Designing a minibinder for an Actinoallomurus DUF3558 protein

Our target is a DUF3558 domain-containing protein from Actinoallomurus: MNTRSQARFKHAPAGCWLLSQAQVQVYVPGAGSESSLEGAACTWEKATGDDGAGRVHVYVETFDRSTVKDAKDQYEIRRRQADEPGTTIIPLSIGDESFMACSASKGSAGSCESYTRLSNQVFRVEFESFEVRNVRDPASVVRTLTAQAAQHLSQAGR

We start from this minibinder: MRNYYRAFPGERGRKSNRRFAFAMGLDEETEKELFDYFLEFFEENPEPFDEAFDEKLKRAAREFFREKFGENGDRLRREFLRYVVRLL

This is the structural model for those sequences.
């Protein structure tokens, strides 16, 4: 029997709950959290560079679903929408299913976002930096933060 | 399955659409055109999500945003697609 076919969560946690300040501070030092989408999303953003012209941000968004089927439907649409020219899709071994989509932008180190399903919940993690000399590869950042968010989500369903 | 895309024209849906349009900087005429167009789209395409539905939605969005904003509408199109499927 596949026990993951049953809905594990009553509701999604708040987006700002999925990642701690300490976890995000590694990548966006000094940024406070800002909740949006009635609690479903969270943003940490900070100006960077000598004159503050650069920008770094982490974004988390939850997609609260009541059944595993509805969560699978949401995940699949996001997976198909990510399939666009200029975007690289990388499967991740996180949650029940997960992928990361990365794209390059002029004048930036690029951006990556992930979508992860765990039972009847889906969440998105995005990292973007507009400063080339910012230290971390966006794919590495998103992979790490996605794993951390999935771990937190797993604990919320108890 | 939740059929939210059939419920777009209700009061809650109108408030949500207005917040999206405001965040994207769309004027009221463009907001109305956008959501009237896609309300009709969802009424004509009520089937469960599959690859054909995704391709039709992507095509409809590409056509609308190219007509209204030219080739520079790509970001708005992507944000709209992310918005409209969120509640499905």
């Amino acid at each position: 029997m596949n026990t993951r076919s049953q809905a594990r969560f009553k509701h999604a946690p708040a987006g700002c709950w999925l990642l701690s300040q300490a976890q995000v501070q590694v990548y966006v030092p000094g940024a406070g959290s800002e909740s949006s989408l009635e609690g479903a999303a969270c943003t940490w953003e900070k100006a960077t560079g000598d004159d503050g012209a650069g920008r770094v941000h982490v974004y988390v968004e939850t997609f609260d679903r009541s059944t595993v089927k509805d969560a699978k439907d949401q995940y699949e649409i996001r997976r198909r929408q990510a399939d666009e020219p200029g975007t690289t899709i990388i499967p991740l071994s996180i949650g029940d299913e997960s992928f990361m989509a990365c794209s390059a932008s002029k004048g930036s180190a690029g951006s990556c976002e992930s979508y992860t399903r765990l039972s009847n919940q889906v969440f998105r993690v995005e990292f973007e930096s507009f400063e080339v000399r910012n230290v971390r590869d966006p794919a590495s950042v998103v992979r790490t933060l996605t794993a951390q968010a999935a771990q937190h989500l797993s604990q919320a369903g108890r | 399955m939740r059929n939210y895309y059939r419920a777009f024209p209700g009061e809650r849906g109108r408030k949500s659409n207005r917040r999206f349009a405001f965040a994207m900087g769309l004027d009221e005429e463009t907001e109305k055109e956008l959501f009237d167009y896609f309300l009709e789209f969802f009424e004509e395409n009520p089937e469960p999500f599959d690859e054909a539905f995704d391709e039709k939605l992507k095509r409809a969005a590409r056509e609308f945003f190219r007509e209204k904003f030219g080739e520079n509408g790509d970001r708005l199109r992507r944000e709209f697609l992310r918005y409209v499927v969120r509640l499905l």

Every structure and outcome here comes from computation, and none has been measured in the lab.

We begin by swapping the binder's Phe49 to Glu and Arg82 to Met. Phe49, in a loop, rests against target Ile77, while Arg82, in helix 5, forms a salt bridge with target Glu113. The variant scores below the starting design, which remains the incumbent. No reliable pose emerges, plausibly because a hydrophobic contact and a charge pair are removed together.

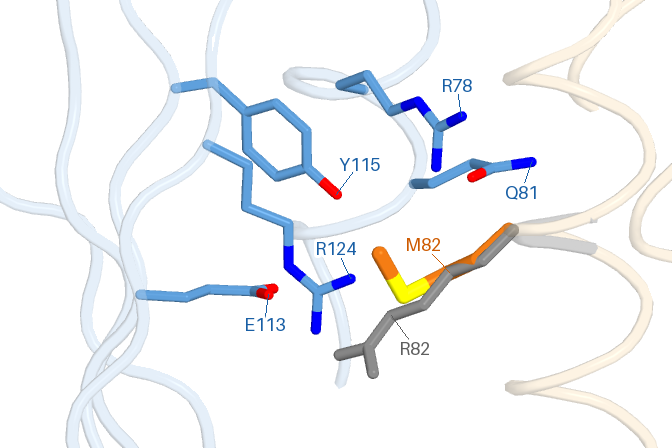
Binder Arg82 to Met, overlaid on the earlier pose near target Arg78, Glu113 and Arg124, with the old side chain gray, the new one orange and target residues blue. In every panel, a dashed line is a polar contact in that particular model; a bond that most other predictions lack is treated as absent in the text.

At the same two positions, facing target Ile77 and Glu113, we now try Phe49 to His and Arg82 to Lys. The calculation disfavors this pair and cannot place the binder with confidence. Lysine keeps the positive charge, so suspicion falls on the loss of the hydrophobic phenylalanine.

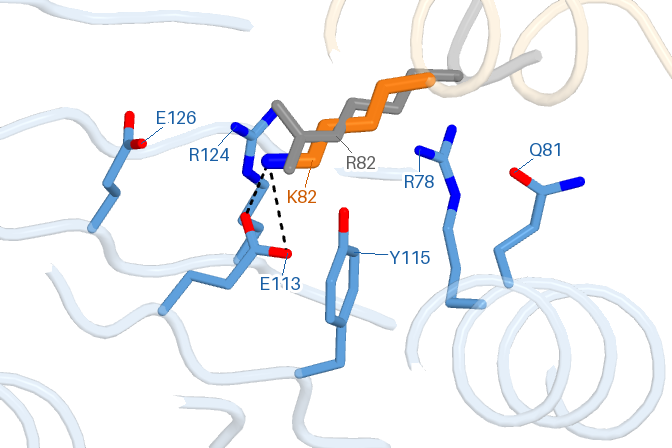
Binder Arg82 to Lys, with target Arg78, Glu113, Tyr115 and Arg124.

Next, Arg82 to Lys comes with Glu51 to Gln. Arg82 pairs with target Glu113, and Glu51, in helix 4, only grazes target Arg80. This variant is predicted to bind better and becomes the incumbent. Lys82 keeps the salt bridge and a backbone hydrogen bond to target Arg78, while Gln51 remains at the margin. Neither swap can claim the gain alone, but lysine is evidently tolerated, which points to His49 as the earlier problem.

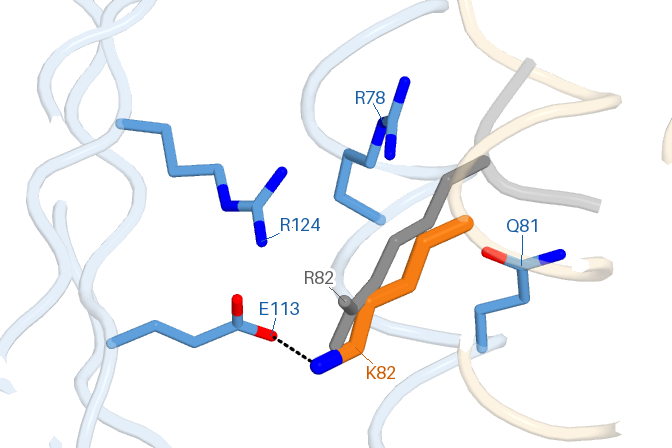
Binder Arg82 to Lys, with target Arg78, Gln81, Glu113 and Arg124.

Now take Arg2 to Lys, Arg19 to His and Val85 to Phe. Neither arginine has a lasting contact, whereas Val85, in helix 5, sits against target Ile77 and Gln81. The result scores far below the incumbent, with no dependable pose. A bulky ring may fit poorly where valine meets the target helix.

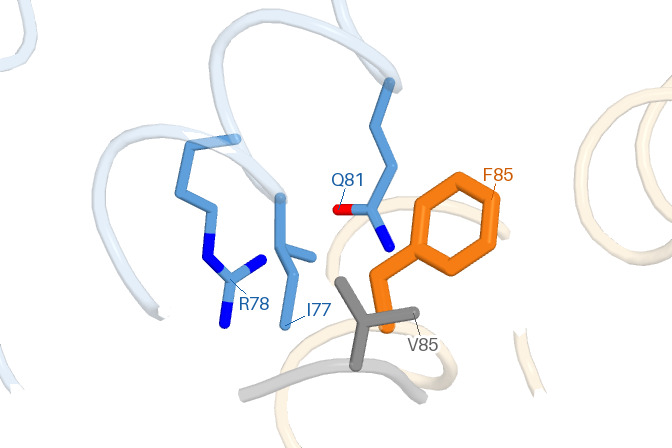
Binder Val85 to Phe, with target Ile77, Arg78 and Gln81.

Arg19 to His returns alongside Asp54 to Glu. Arg19, in helix 2, has no regular partner, and Asp54, in helix 4, leans on target Arg80. The calculation favors the pair, and both swaps carry forward. His19 now meets target Leu37, and Glu54 forms a salt bridge with Arg80, probably helped by its longer reach. Binder Lys15 also gains a salt bridge to target Glu38, although binder Lys58 lets go of target Arg80 and Gln81.

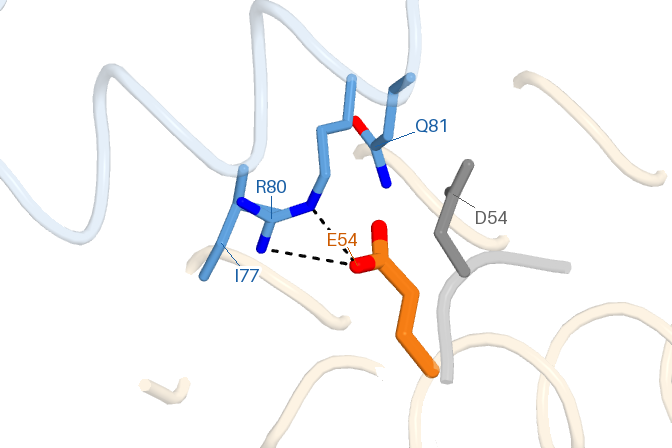
Binder Asp54 to Glu, with target Ile77, Arg80 and Gln81.

The next variant combines Leu34 to Ala, Gln51 to Leu and Val85 to Tyr. Leu34 makes no steady target contact, and Gln51 lies against target Arg80. Val85 touches target Ile77 and Arg78, and its backbone hydrogen-bonds to target Gln74. Predicted binding is far worse, and the pose is uncertain. Another large ring at position 85 is a likely cause, though trimming Leu34 could also loosen the binder's fold.

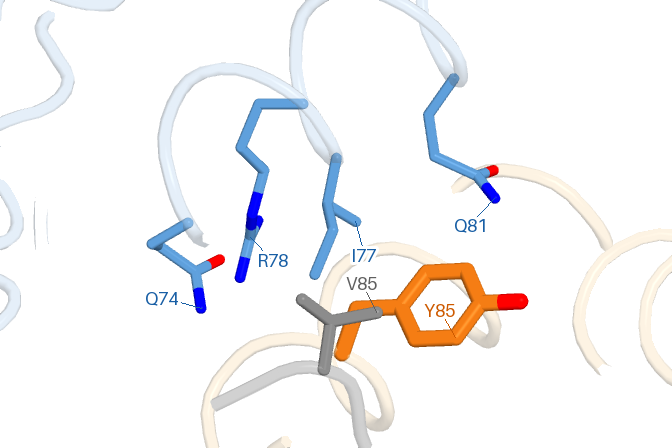
Binder Val85 to Tyr, with target Gln74, Ile77, Arg78 and Gln81.

Consider two swaps in helix 5, Leu81 to Ile and Arg86 to Lys. The backbone of Leu81 hydrogen-bonds to target Gln81. Arg86 lies against target Leu37 and Phe63, pairs with target Glu61, and hydrogen-bonds to the backbone of target Thr62. The variant is strongly disfavored by the calculation, which finds no convincing pose. Lysine keeps the charge, but probably cannot replace arginine's flat guanidinium group, which can pack and donate several hydrogen bonds at once. Isoleucine, less suited to helices, may add to the cost.

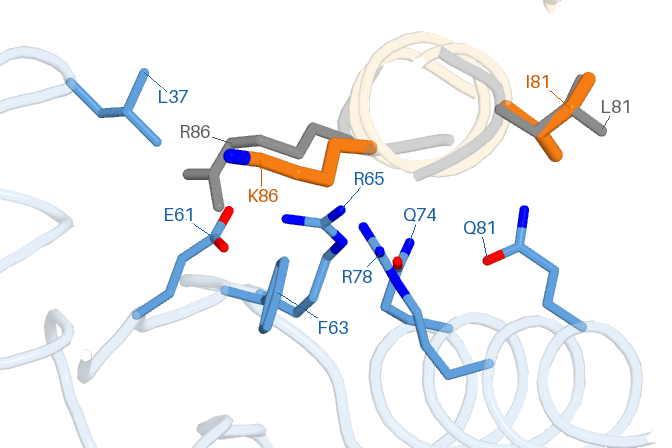
Binder Arg86 to Lys and Leu81 to Ile, overlaid on the earlier pose near target Glu61, Phe63 and Gln81.

Here is Gln51 to Leu by itself, at the position resting on target Arg80. It scores above the incumbent and takes its place. Leu51 touches the same arginine, and may simply suit the hydrocarbon stretch of that side chain. Its earlier companions, Ala34 and Tyr85, now look like the source of that setback.

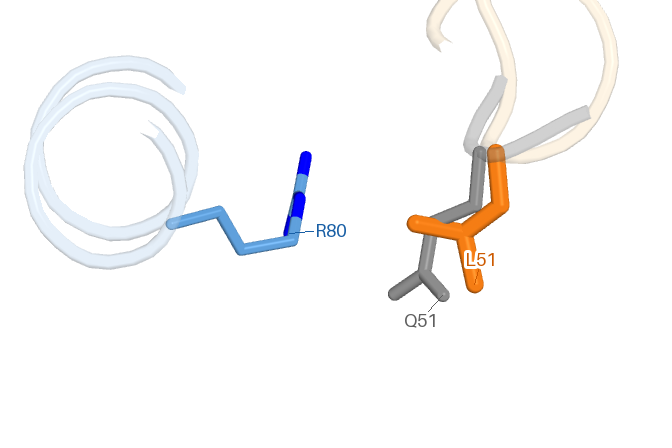
Binder Gln51 to Leu, beside target Arg80.

From there we try Leu51 to Phe, Glu54 to Gln and Val85 to Glu. The first two residues contact target Arg80, Glu54 through a salt bridge, and Val85 sits on target Ile77 and Arg78. This combination is predicted to bind far worse. It has no trustworthy pose, perhaps because it removes a charge pair while pressing a new charge against hydrophobic Ile77.

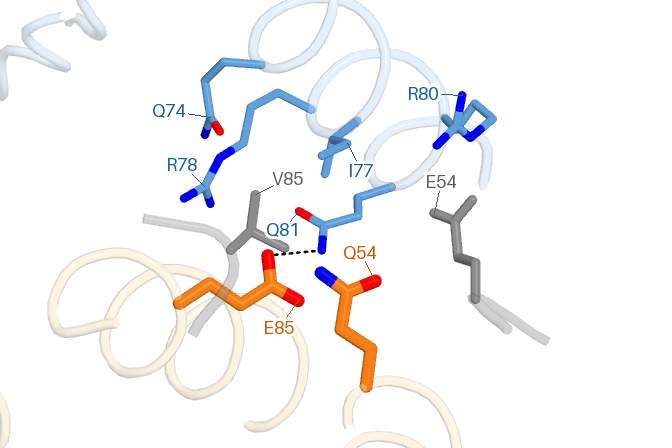
Binder Val85 to Glu and Glu54 to Gln, with target Ile77, Arg78 and Arg80.

Now we swap the binder's own Arg78 to His, together with Arg86 to Trp and Leu88 to Arg. Binder Arg78 touches target Glu84, Arg86 holds its network around target Glu61, and Leu88 brushes target Arg65, Gln74 and Ile77. The calculation heavily disfavors the variant and leaves its placement unresolved. Tryptophan cannot supply the salt bridge to Glu61, which is a reasonable explanation, though the three effects cannot be separated.

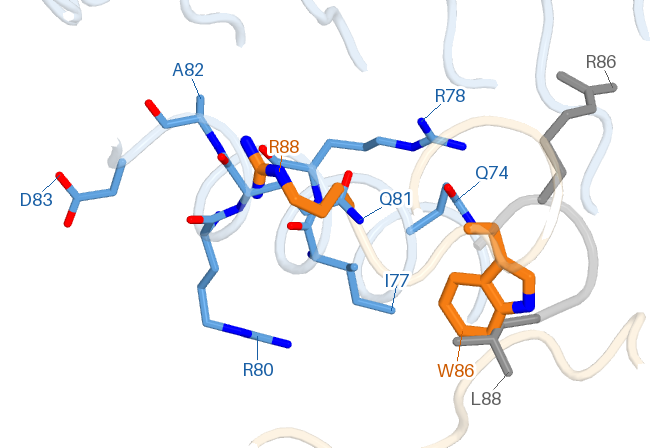
Binder Arg86 to Trp and Leu88 to Arg, overlaid on the earlier pose near target Gln74, Ile77, Arg78 and Arg80.

Next come Asp50 to Ser and Val85 to Phe. Asp50 is a loop residue with no stable target contact, while Val85 lies on target Ile77 and Arg78. The variant scores far below the incumbent. This time we have a pose to inspect: Phe85 keeps the backbone bond to target Gln74 and touches Ile77, but trades target Arg78 for Gln81. Binder Lys15 and His19 lose their partners, with binder Arg12 taking over target Glu38. The ring may be changing how the whole binder sits.

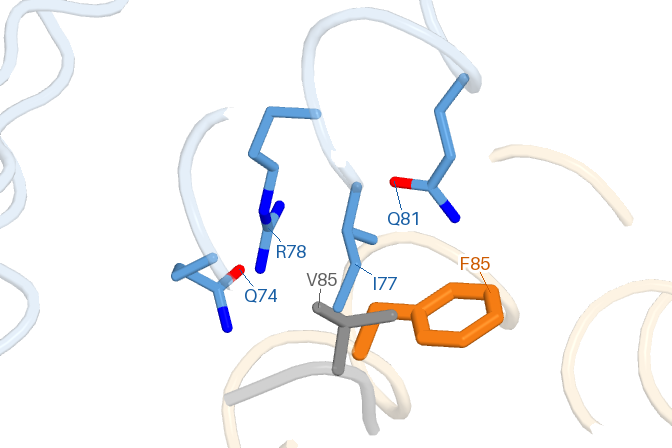
Binder Val85 to Phe, with target Gln74, Ile77, Arg78 and Gln81.

We turn to Met1 to Lys, Glu54 to Leu and Leu88 to Gln. Met1 has no consistent partner, Glu54 pairs with target Arg80, and Leu88 only skims the target. The prediction is for worse binding. Leu54 nestles against target Ile77, Arg80 and Gln81, but the salt bridge is gone, and Gln88 holds no contact. The pose shifts, and binder Lys15, His19 and Phe49 lose their contacts, so the added packing apparently fails to cover the losses.

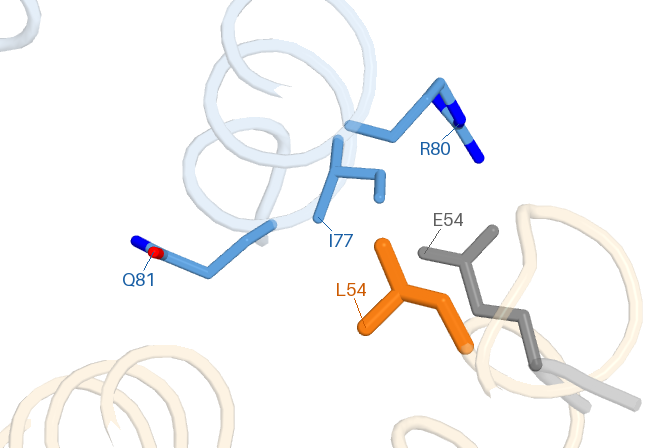
Binder Glu54 to Leu, with target Ile77, Arg80 and Gln81.

Back in helix 5, we try Leu81 to Glu and Lys82 to Gln. Their backbones hydrogen-bond to target Gln81 and Arg78 respectively, and Lys82 pairs with target Glu113 while sitting near the like charge of target Arg124. This variant scores far below the incumbent and yields no reliable pose. Any relief from repulsion seems outweighed by losing the salt bridge, adding an acid at position 81, or both.

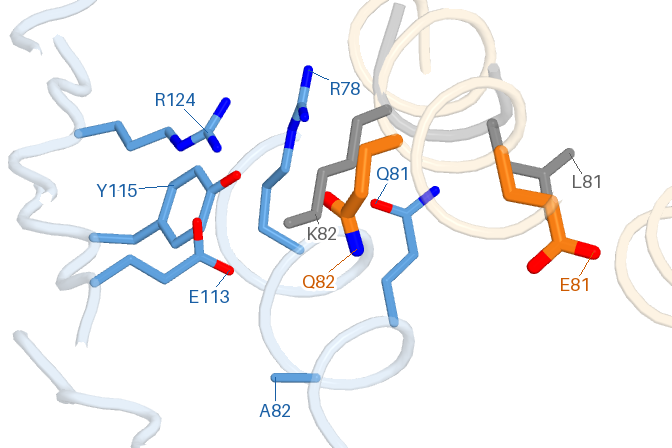
Binder Lys82 to Gln and Leu81 to Glu, overlaid on the earlier pose near target Gln81, Glu113 and Arg124.

Arg59 to Glu reverses a charge in helix 4, at a position with no lasting target contact. The calculation disfavors it. Glu59 finds no partner either, yet binder Lys15 and His19 lose their contacts with target Glu38 and Leu37. Nothing in the local contacts explains why.

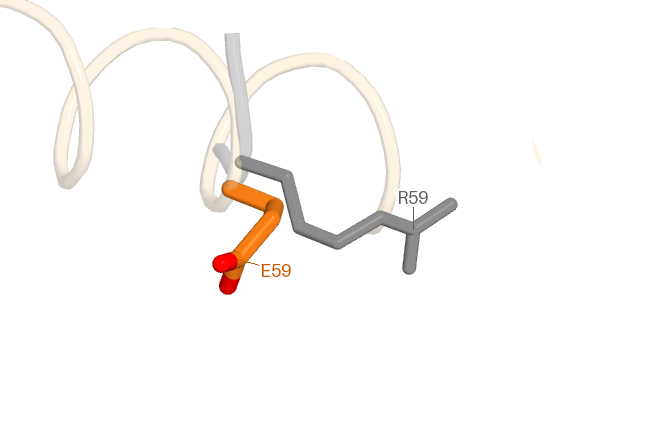
Binder Arg59 to Glu, with no target residue close enough to draw.

Now Lys15 to Tyr accompanies Arg86 to Lys. Lys15 pairs with target Glu38, and Arg86 engages target Glu61, Thr62 and Phe63. The variant is predicted to bind far worse, and no settled pose appears. Both variants carrying Lys86 fare this way, which suggests a need for arginine itself, although neither tests that swap alone.

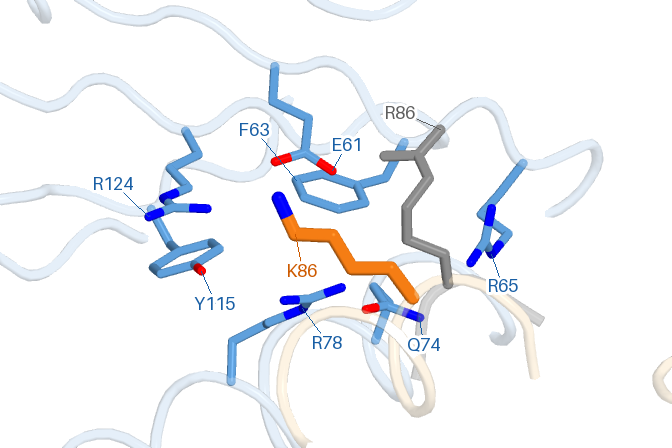
Binder Arg86 to Lys, overlaid on the earlier pose near target Glu61, Phe63 and Arg65.

Then we have Tyr4 to Leu in helix 1, Glu43 to Arg in helix 3 and Asp50 to Ser in a loop. None of the old residues touches the target consistently. This variant is favored by the calculation and becomes the incumbent. The new residues make no steady contacts either, and binder Val85 loses its contact with target Arg78, so the interface leaves the gain unexplained. Since Ser50 is tolerated here, Phe85 is the likelier culprit in their earlier pairing.

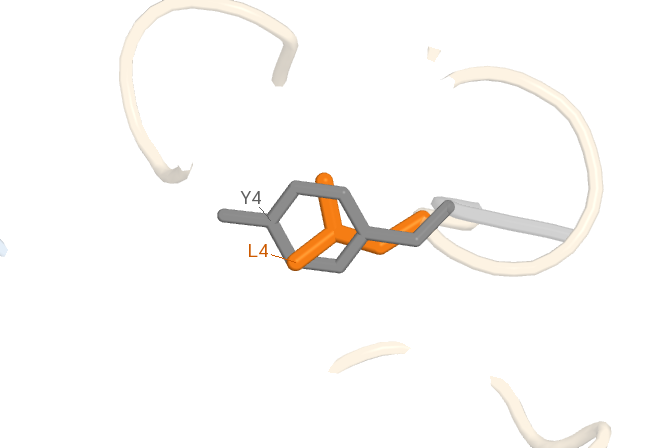
Binder Tyr4 to Leu, with no target residue near enough to show.

That incumbent is the best design overall, and it is predicted to bind far better than the start. It carries Leu4, His19, Arg43, Ser50, Leu51, Glu54 and Lys82: MRNLYRAFPGERGRKSNRHFAFAMGLDEETEKELFDYFLEFFRENPEPFSLAFEEKLKRAAREFFREKFGENGDRLRREFLKYVVRLL

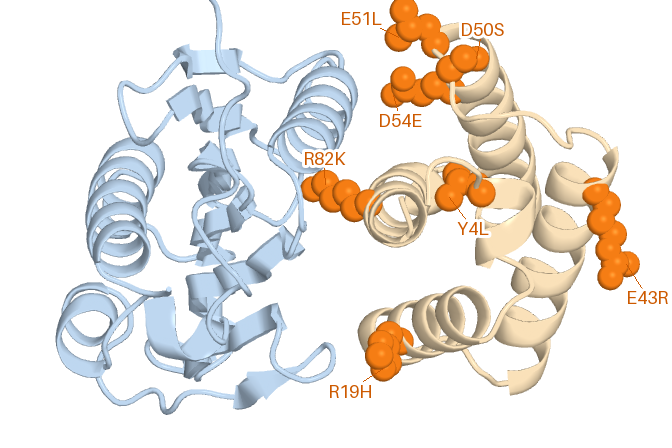
The final complex, with the target pale blue, the binder pale orange and side chains that differ from the start as orange spheres.

So what does this target want? The predictions favor an interface built on the binder's helix 5. That means arginine at 86 for target Glu61, Thr62 and Phe63, a compact valine at 85 against target Ile77, and a positive side chain at 82 for target Glu113. In the final model, binder Arg75 and Arg77 add salt bridges to target Glu128 and Glu84.

Around that helix, the calculations favor phenylalanine at 49 on target Ile77, with leucine at 51 and glutamate at 54 meeting target Arg80 through packing and charge. The leading designs also place binder Lys15 by target Glu38 and binder His19 on target Leu37.

They disfavor variants with rings or an acid at 85, any tested replacement for Arg86, polar residues at 49, or neutral ones at 54 or 82. Those lessons are inferred from swaps made in groups, so hold them with some caution. Glutamate at 59 is disfavored on its own, a reminder that a residue can affect predicted binding without a steady contact to the target.